Reshaping an antibody interface against a Sphingopyxis protein

The target is a DUF3088 domain-containing protein from the bacterium Sphingopyxis. The site consists mostly of loops, with some strand, and mixes charged side chains with hydrophobic patches.

Target sequence: MCMQPMLYLLKPADEDPPVVCPESALVEGLLVYYPAILDAVGVKRIGFARPRPDLVAALGEAYQGAPVLHFPKGAETPADAEATPEGERFLAGPDAIASYFASLGLAGRLAS

The binder is an antibody Fv with a heavy chain (HC) and a light chain (LC).

Starting sequences: VH: EVQLVESGGGLVQPGGSLRLSCAASGFYVSALTMSWVRQAPGKGLEWVATIEAGSGNTYYLDSVKGRFTISRDSSKNTLYLQMNSLRAEDTAVYYCAPEQDYAFDYWGQGTLVTVSS VL: DIQMTQSPSSLSASVGDRVTITCKASQNIKDKLAWYQQKPGKAPKTLIYLASFLFTGVPSRFSGSGSGTDFTLTISSLQPEDFATYFCLQNDGKTATFGQGTKVEIK

Numbering runs sequentially along each chain, and residues without an HC or LC label belong to the target. No binding was measured: every structure and outcome here comes from a structure prediction model.

At the start, the CDR-H1 loop lies against Ala62, Tyr63 and the stretch from Glu82 to Pro85. CDR-H3 meets Arg50 and Arg52, while the LC covers Arg50 and a patch around Val19 and Phe48. Each step makes replacements in the template, the best design so far, and is judged against it.

Step 1. HC Asp101Glu lengthens a side chain that forms salt bridges with Arg50 and Arg52, and LC Ser52Pro replaces one that only grazes Glu15. The modelled interface is essentially unchanged, so the template stays. Glutamate keeps both bridges, while proline makes no lasting contact. The arginines seem to accept either length of acid.

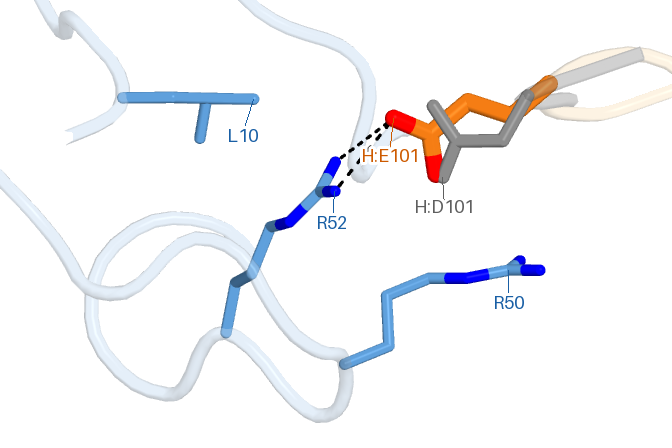
HC Asp101Glu beside Leu10, Arg50 and Arg52, with the old side chain in gray, the new one in orange and target residues in blue. These views use one predicted model apiece and draw its polar contacts as dashes; the discussion ignores those that don't recur across predictions.

Step 2. HC Gly26Arg and HC Gly54Lys add side chains at the rim, where the first glycine skims Ala62, Tyr63 and Pro85 and the second, in CDR-H2, skims Glu82. The modelled interface improves, and both enter the template. Contacts remain faint, but the arginine now reaches Glu86 and the lysine Ala92. Positive charge near Glu82 and Glu86 may help, though neither replacement can be credited alone.

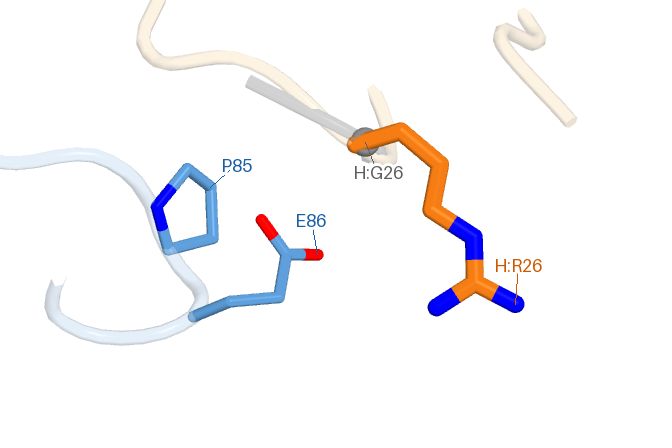
HC Gly26Arg with Pro85 and Glu86.

Step 3. HC Leu32Met changes a residue that brushes Ala62. LC Tyr49Met replaces a framework tyrosine that rests against Arg50 and hydrogen-bonds to its backbone. The modelled interaction gets much weaker. HC Met32 settles against Ala62 and Tyr63, while HC Ala31 loses Tyr63. LC Met49 still touches Arg50 but lacks the hydrogen bond, a plausible part of the cost.

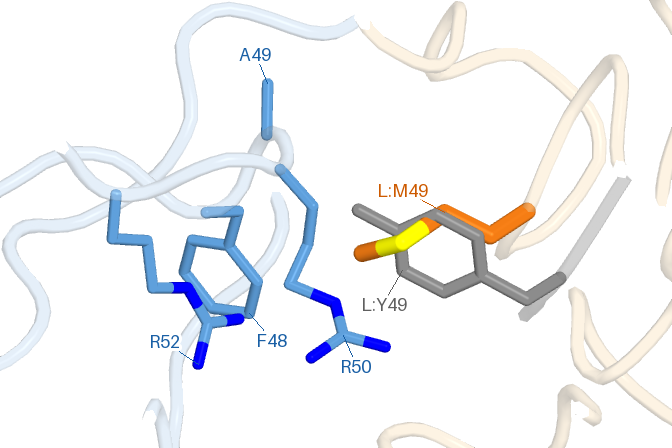
LC Tyr49Met among Phe48, Ala49, Arg50 and Arg52.

Step 4. HC Asp101Ser replaces the acid bridging Arg50 and Arg52, and LC Tyr49Arg replaces the tyrosine holding the Arg50 backbone. The variant is far inferior by the score. The model cannot place it reliably on the target, so its contacts are unknown. Removing a negative charge and adding a positive one beside two arginines probably spoils the electrostatic match.

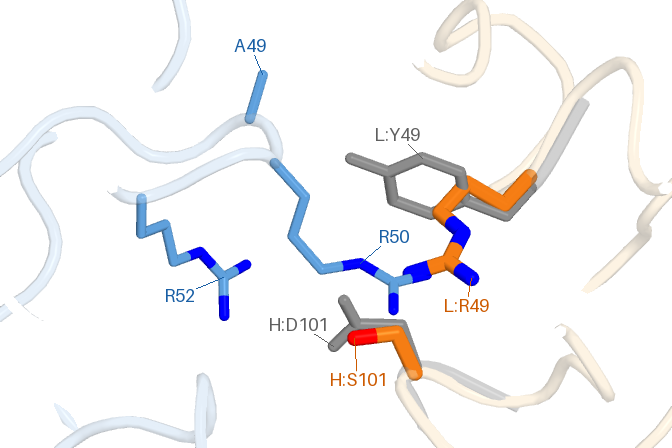
HC Asp101Ser and LC Tyr49Arg, overlaid on the template's pose, with Ala49, Arg50 and Arg52.

Step 5. LC Tyr49Asp swaps the ring against Arg50 for an acid, and LC Leu50Gln puts an amide where leucine touches Phe48. The modelled interface deteriorates sharply. The aspartate forms a salt bridge with Arg50 and the glutamine still meets Phe48, but the backbone hydrogen bond is gone. A new charge pair apparently cannot repay the loss of that bond and two largely nonpolar side chains.

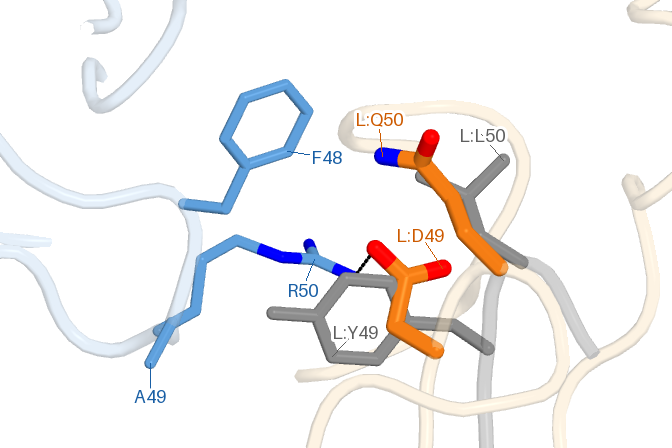
LC Tyr49Asp and LC Leu50Gln with Phe48, Ala49 and Arg50.

Step 6. HC Tyr28Leu alters a CDR-H1 residue that lies along Ala83, Thr84 and Pro85 and bonds to Tyr63 through its backbone. This is expected to reduce affinity. Leucine keeps everything except the Ala83 contact. Its branched shape may fit this surface less well than a flat group, something the contacts alone do not establish.

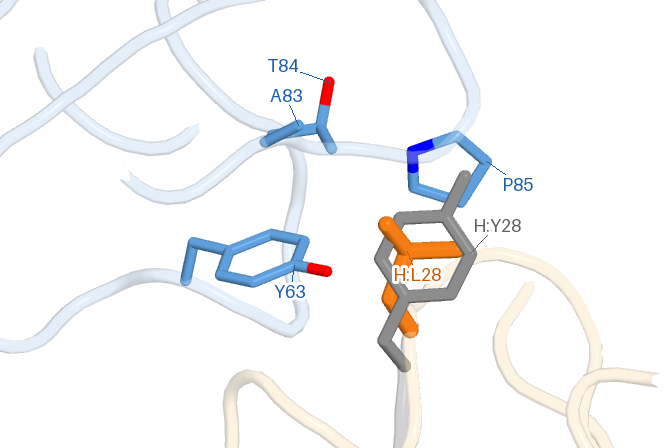
HC Tyr28Leu with Tyr63, Ala83, Thr84 and Pro85.

Step 7. LC Asp31Leu replaces a CDR-L1 acid that has no consistent contact with the target. The modelled interaction gets stronger, and the leucine joins the template. It nestles against Val19, and elsewhere HC Lys54 draws closer to Glu82. The likely benefit is covering a hydrophobic side chain that aspartate is poorly suited to meet.

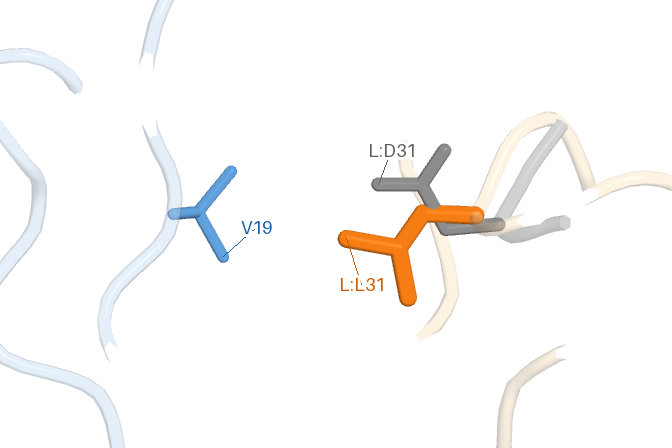
LC Asp31Leu beside Val19.

Step 8. HC Ala31His and LC Leu50Trp enlarge residues that touch Tyr63 and Phe48, respectively. By the score, the result is markedly inferior. Histidine adds contacts with Glu82 and Ala83, including a hydrogen bond to the Ala83 backbone, and tryptophan stays on Phe48. These contacts do not explain the drop, although one or both side chains may be too bulky.

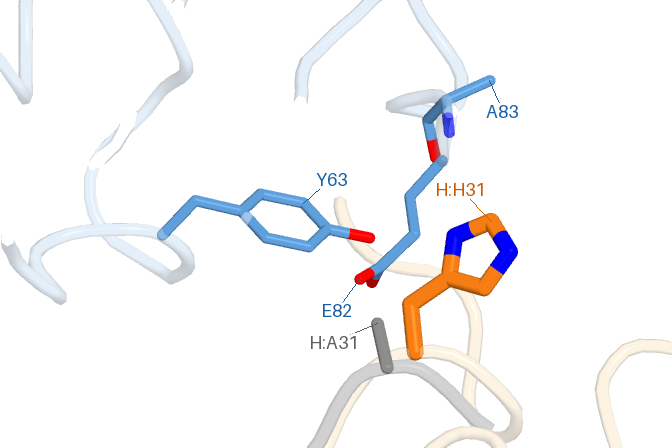
HC Ala31His with Tyr63, Glu82 and Ala83.

Step 9. HC Arg26Gly takes back the arginine, which by now forms a salt bridge with Glu86, and HC Tyr28Phe trims the hydroxyl from the ring lying along Ala83 to Pro85. Predicted affinity hardly moves, and the template is kept. The bridge disappears, while phenylalanine reproduces the tyrosine's contacts. Unless the effects cancel, neither bridge nor hydroxyl matters much.

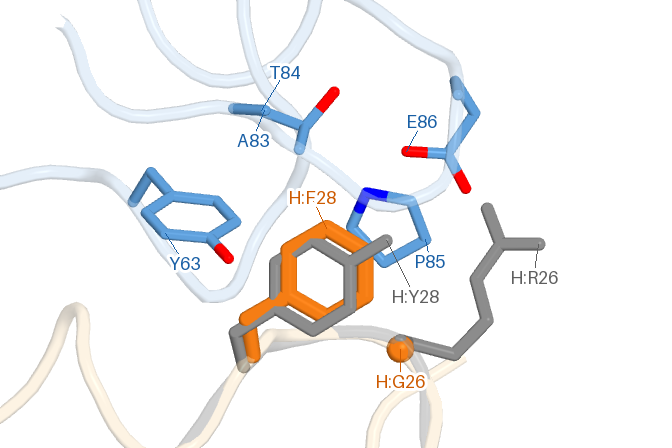
HC Tyr28Phe and HC Arg26Gly with Tyr63 and Ala83 through Glu86.

Step 10. HC Arg26Trp and HC Tyr28Leu change the same partners of Glu86 and the Ala83 to Pro85 stretch. The modelled interface deteriorates. Tryptophan leans on Glu86 and leucine keeps all the tyrosine's partners, but HC Lys54 loses a salt bridge to Glu82 and a hydrogen bond to the Ala92 backbone. Given step 6, the leucine probably contributes, even with Ala83 still in contact.

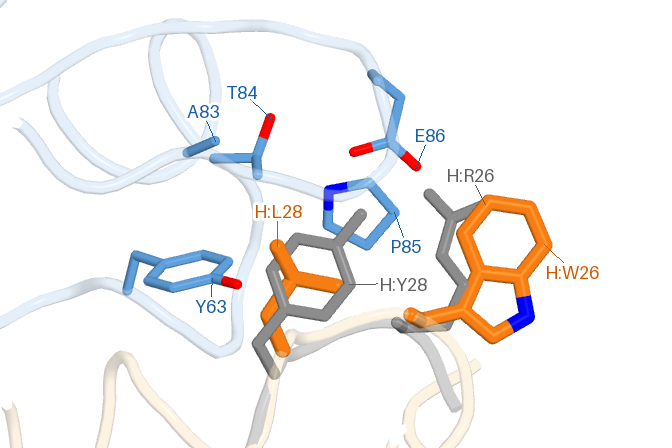
HC Tyr28Leu and HC Arg26Trp with Tyr63 and Ala83 through Glu86.

Step 11. HC Phe27Leu replaces a ring set against Ala62 and Tyr63, and HC Gln100Leu replaces an amide that hydrogen-bonds to Arg50 and the Ala62 backbone. The modelled interaction gets weaker. HC Leu27 retains both neighbours, while HC Leu100 touches Arg50 and Gln64 without those bonds, and HC Ala31 leaves Tyr63. The missing hydrogen bonds are a likely cost, though losing the ring may also matter.

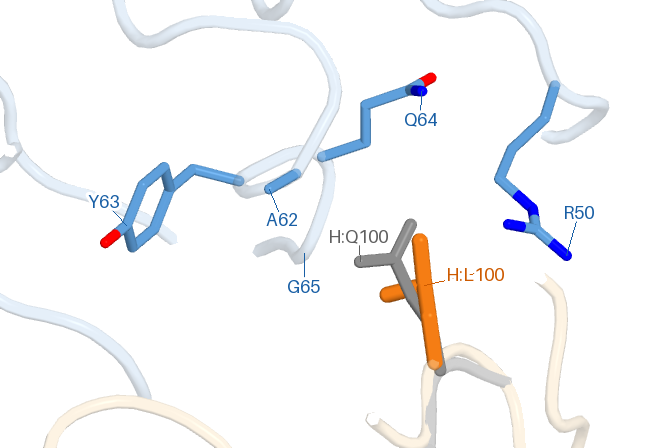
HC Gln100Leu with Arg50 and Ala62 through Gly65.

Step 12. HC Lys54Arg exchanges the lysine that pairs with Glu82 and bonds to the Ala92 backbone. The two designs are about level by the score, so lysine stays. Arginine forms salt bridges with Asp80 and Glu82 and bonds to the backbone of Asp80 instead. Either positive side chain appears to suit this acidic patch.

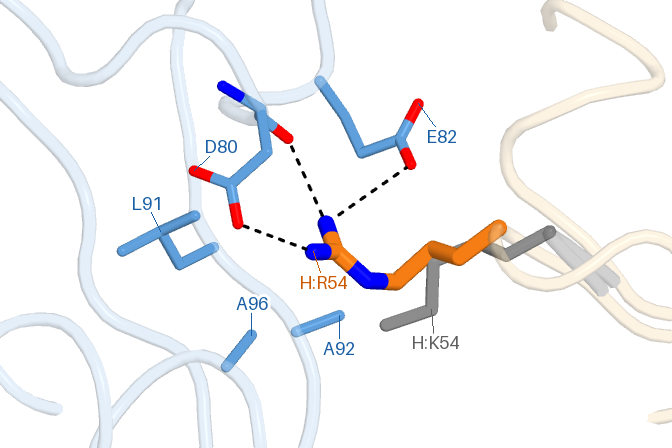
HC Lys54Arg with Asp80, Glu82, Leu91, Ala92 and Ala96.

Step 13. HC Tyr28Arg puts a charged side chain in place of the ring along Ala83, Thr84 and Pro85. The modelled interface holds steady, and the template keeps its tyrosine. Arginine retains only Pro85 and the backbone bond to Tyr63. It touches less than leucine yet fares better, so a flat end group, shared with tyrosine and phenylalanine, may count for more than coverage.

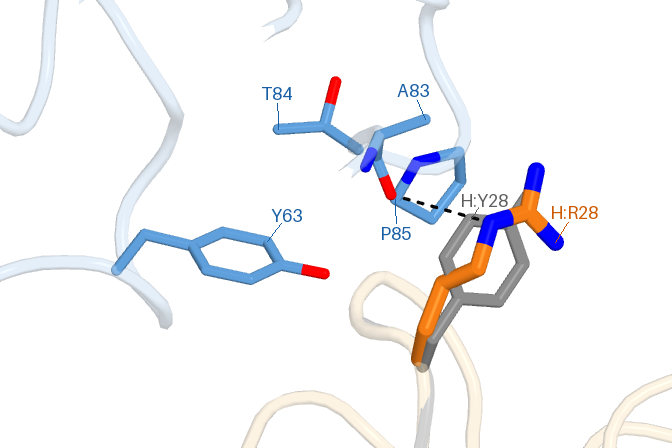
HC Tyr28Arg with Tyr63, Ala83, Thr84 and Pro85.

Step 14. HC Phe27Trp enlarges the ring on Ala62 and Tyr63, while HC Tyr106Leu replaces a CDR-H3 tyrosine that hydrogen-bonds to Glu61. Together they are expected to reduce affinity. Tryptophan loses Tyr63, leucine makes no stable contact, HC Val2 parts from Glu61, and HC Lys54 from Glu82. The scattered losses suggest a shifted fit, which either replacement could cause.

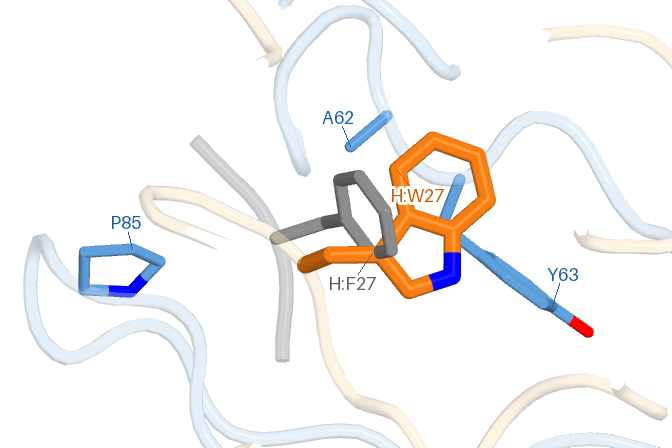
HC Phe27Trp with Ala62, Tyr63 and Pro85.

Step 15. HC Arg26Tyr and HC Asp101Tyr put tyrosines in place of the charged partners of Glu86 and of Arg50 and Arg52. The modelled interface deteriorates severely, and no dependable arrangement of the complex emerges. Since HC Arg26 seems dispensable in step 9, suspicion falls on the loss of HC Asp101, echoing step 4.

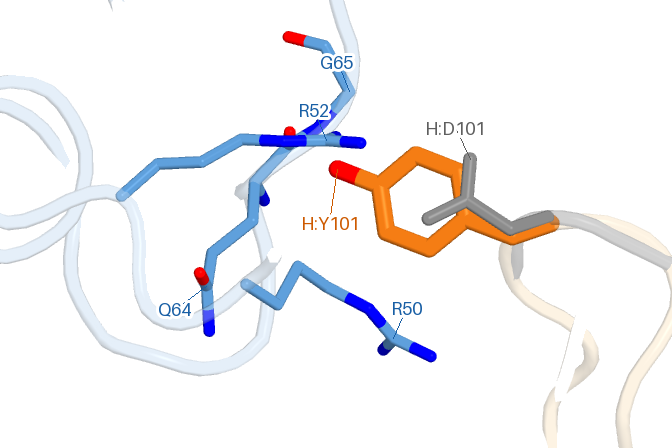
HC Asp101Tyr, overlaid on the template's pose, with Arg50, Arg52, Gln64 and Gly65.

Step 16. HC Ala31Ser adds a hydroxyl to the residue touching Tyr63, and HC Asp105Phe replaces an acid that forms a salt bridge with Arg50. The pair is expected to enhance affinity, and both are carried forward. Serine stays against Tyr63 and hydrogen-bonds to it and to Glu82, while phenylalanine lies against Arg50. The gain could come from the new bonds, from an aromatic face meeting the arginine, or from both.

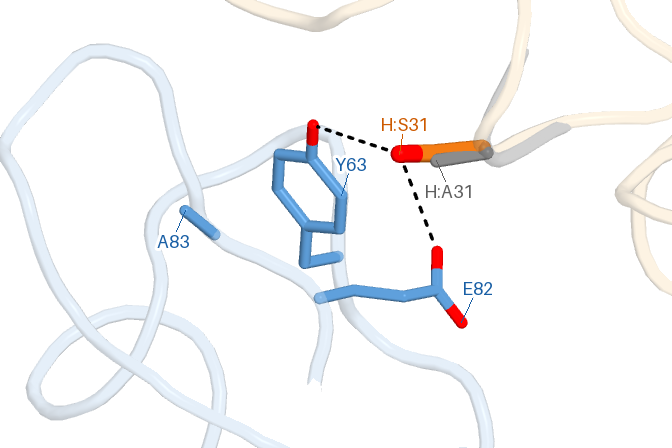
HC Ala31Ser with Tyr63, Glu82 and Ala83.

The design from step 16 is the best overall. It carries HC Gly26Arg, HC Ala31Ser, HC Gly54Lys, HC Asp105Phe and LC Asp31Leu. It is far superior to the start by the score, and its interface is predicted with confidence.

Final sequences: VH: EVQLVESGGGLVQPGGSLRLSCAASRFYVSSLTMSWVRQAPGKGLEWVATIEAKSGNTYYLDSVKGRFTISRDSSKNTLYLQMNSLRAEDTAVYYCAPEQDYAFFYWGQGTLVTVSS VL: DIQMTQSPSSLSASVGDRVTITCKASQNIKLKLAWYQQKPGKAPKTLIYLASFLFTGVPSRFSGSGSGTDFTLTISSLQPEDFATYFCLQNDGKTATFGQGTKVEIK

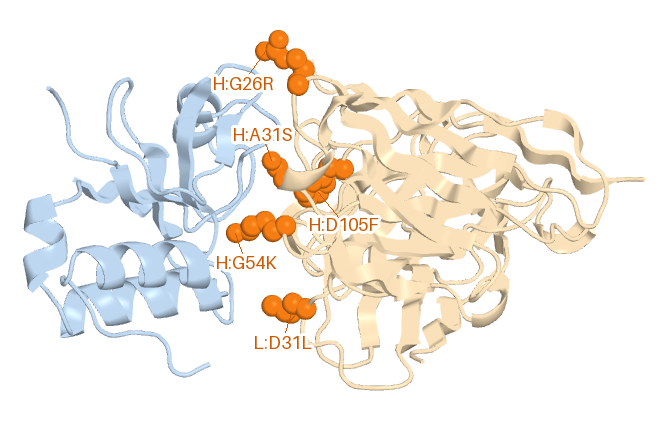
The final complex, with the target in pale blue, the binder in pale orange and side chains that differ from the start as orange spheres.

What does this target want from a binder? Around Arg50 and Arg52, the predictions favor an acid at HC 101, either aspartate or glutamate, and a tyrosine at LC 49 that both covers Arg50 and bonds to its backbone. Every variant lacking one of these fares much worse, although each carries a second replacement. Another acid seems unnecessary there, since HC 105 accepts phenylalanine.

On the Val19 and Phe48 patch, they favor hydrophobic side chains: leucine at LC 31, the only gain traced to a single replacement, alongside the original LC Leu50 and the unvaried LC Phe53. Around Glu61 to Tyr63, the preferred set is HC Phe27, a small residue such as serine at HC 31, and the hydrogen-bonding HC Gln100 and HC Tyr106. HC 28 takes tyrosine, phenylalanine or arginine against Pro85, and HC 54 takes lysine or arginine near Glu82. The bridge from HC 26 to Glu86 looks optional.

The predictions argue against leucine at HC 28, against giving up the HC 101 acid or the LC 49 tyrosine, and against enlarging HC 31 and LC 50 together. They also caution against judging a design by its new contacts, since an added salt bridge or hydrogen bond can accompany a much poorer modelled interface.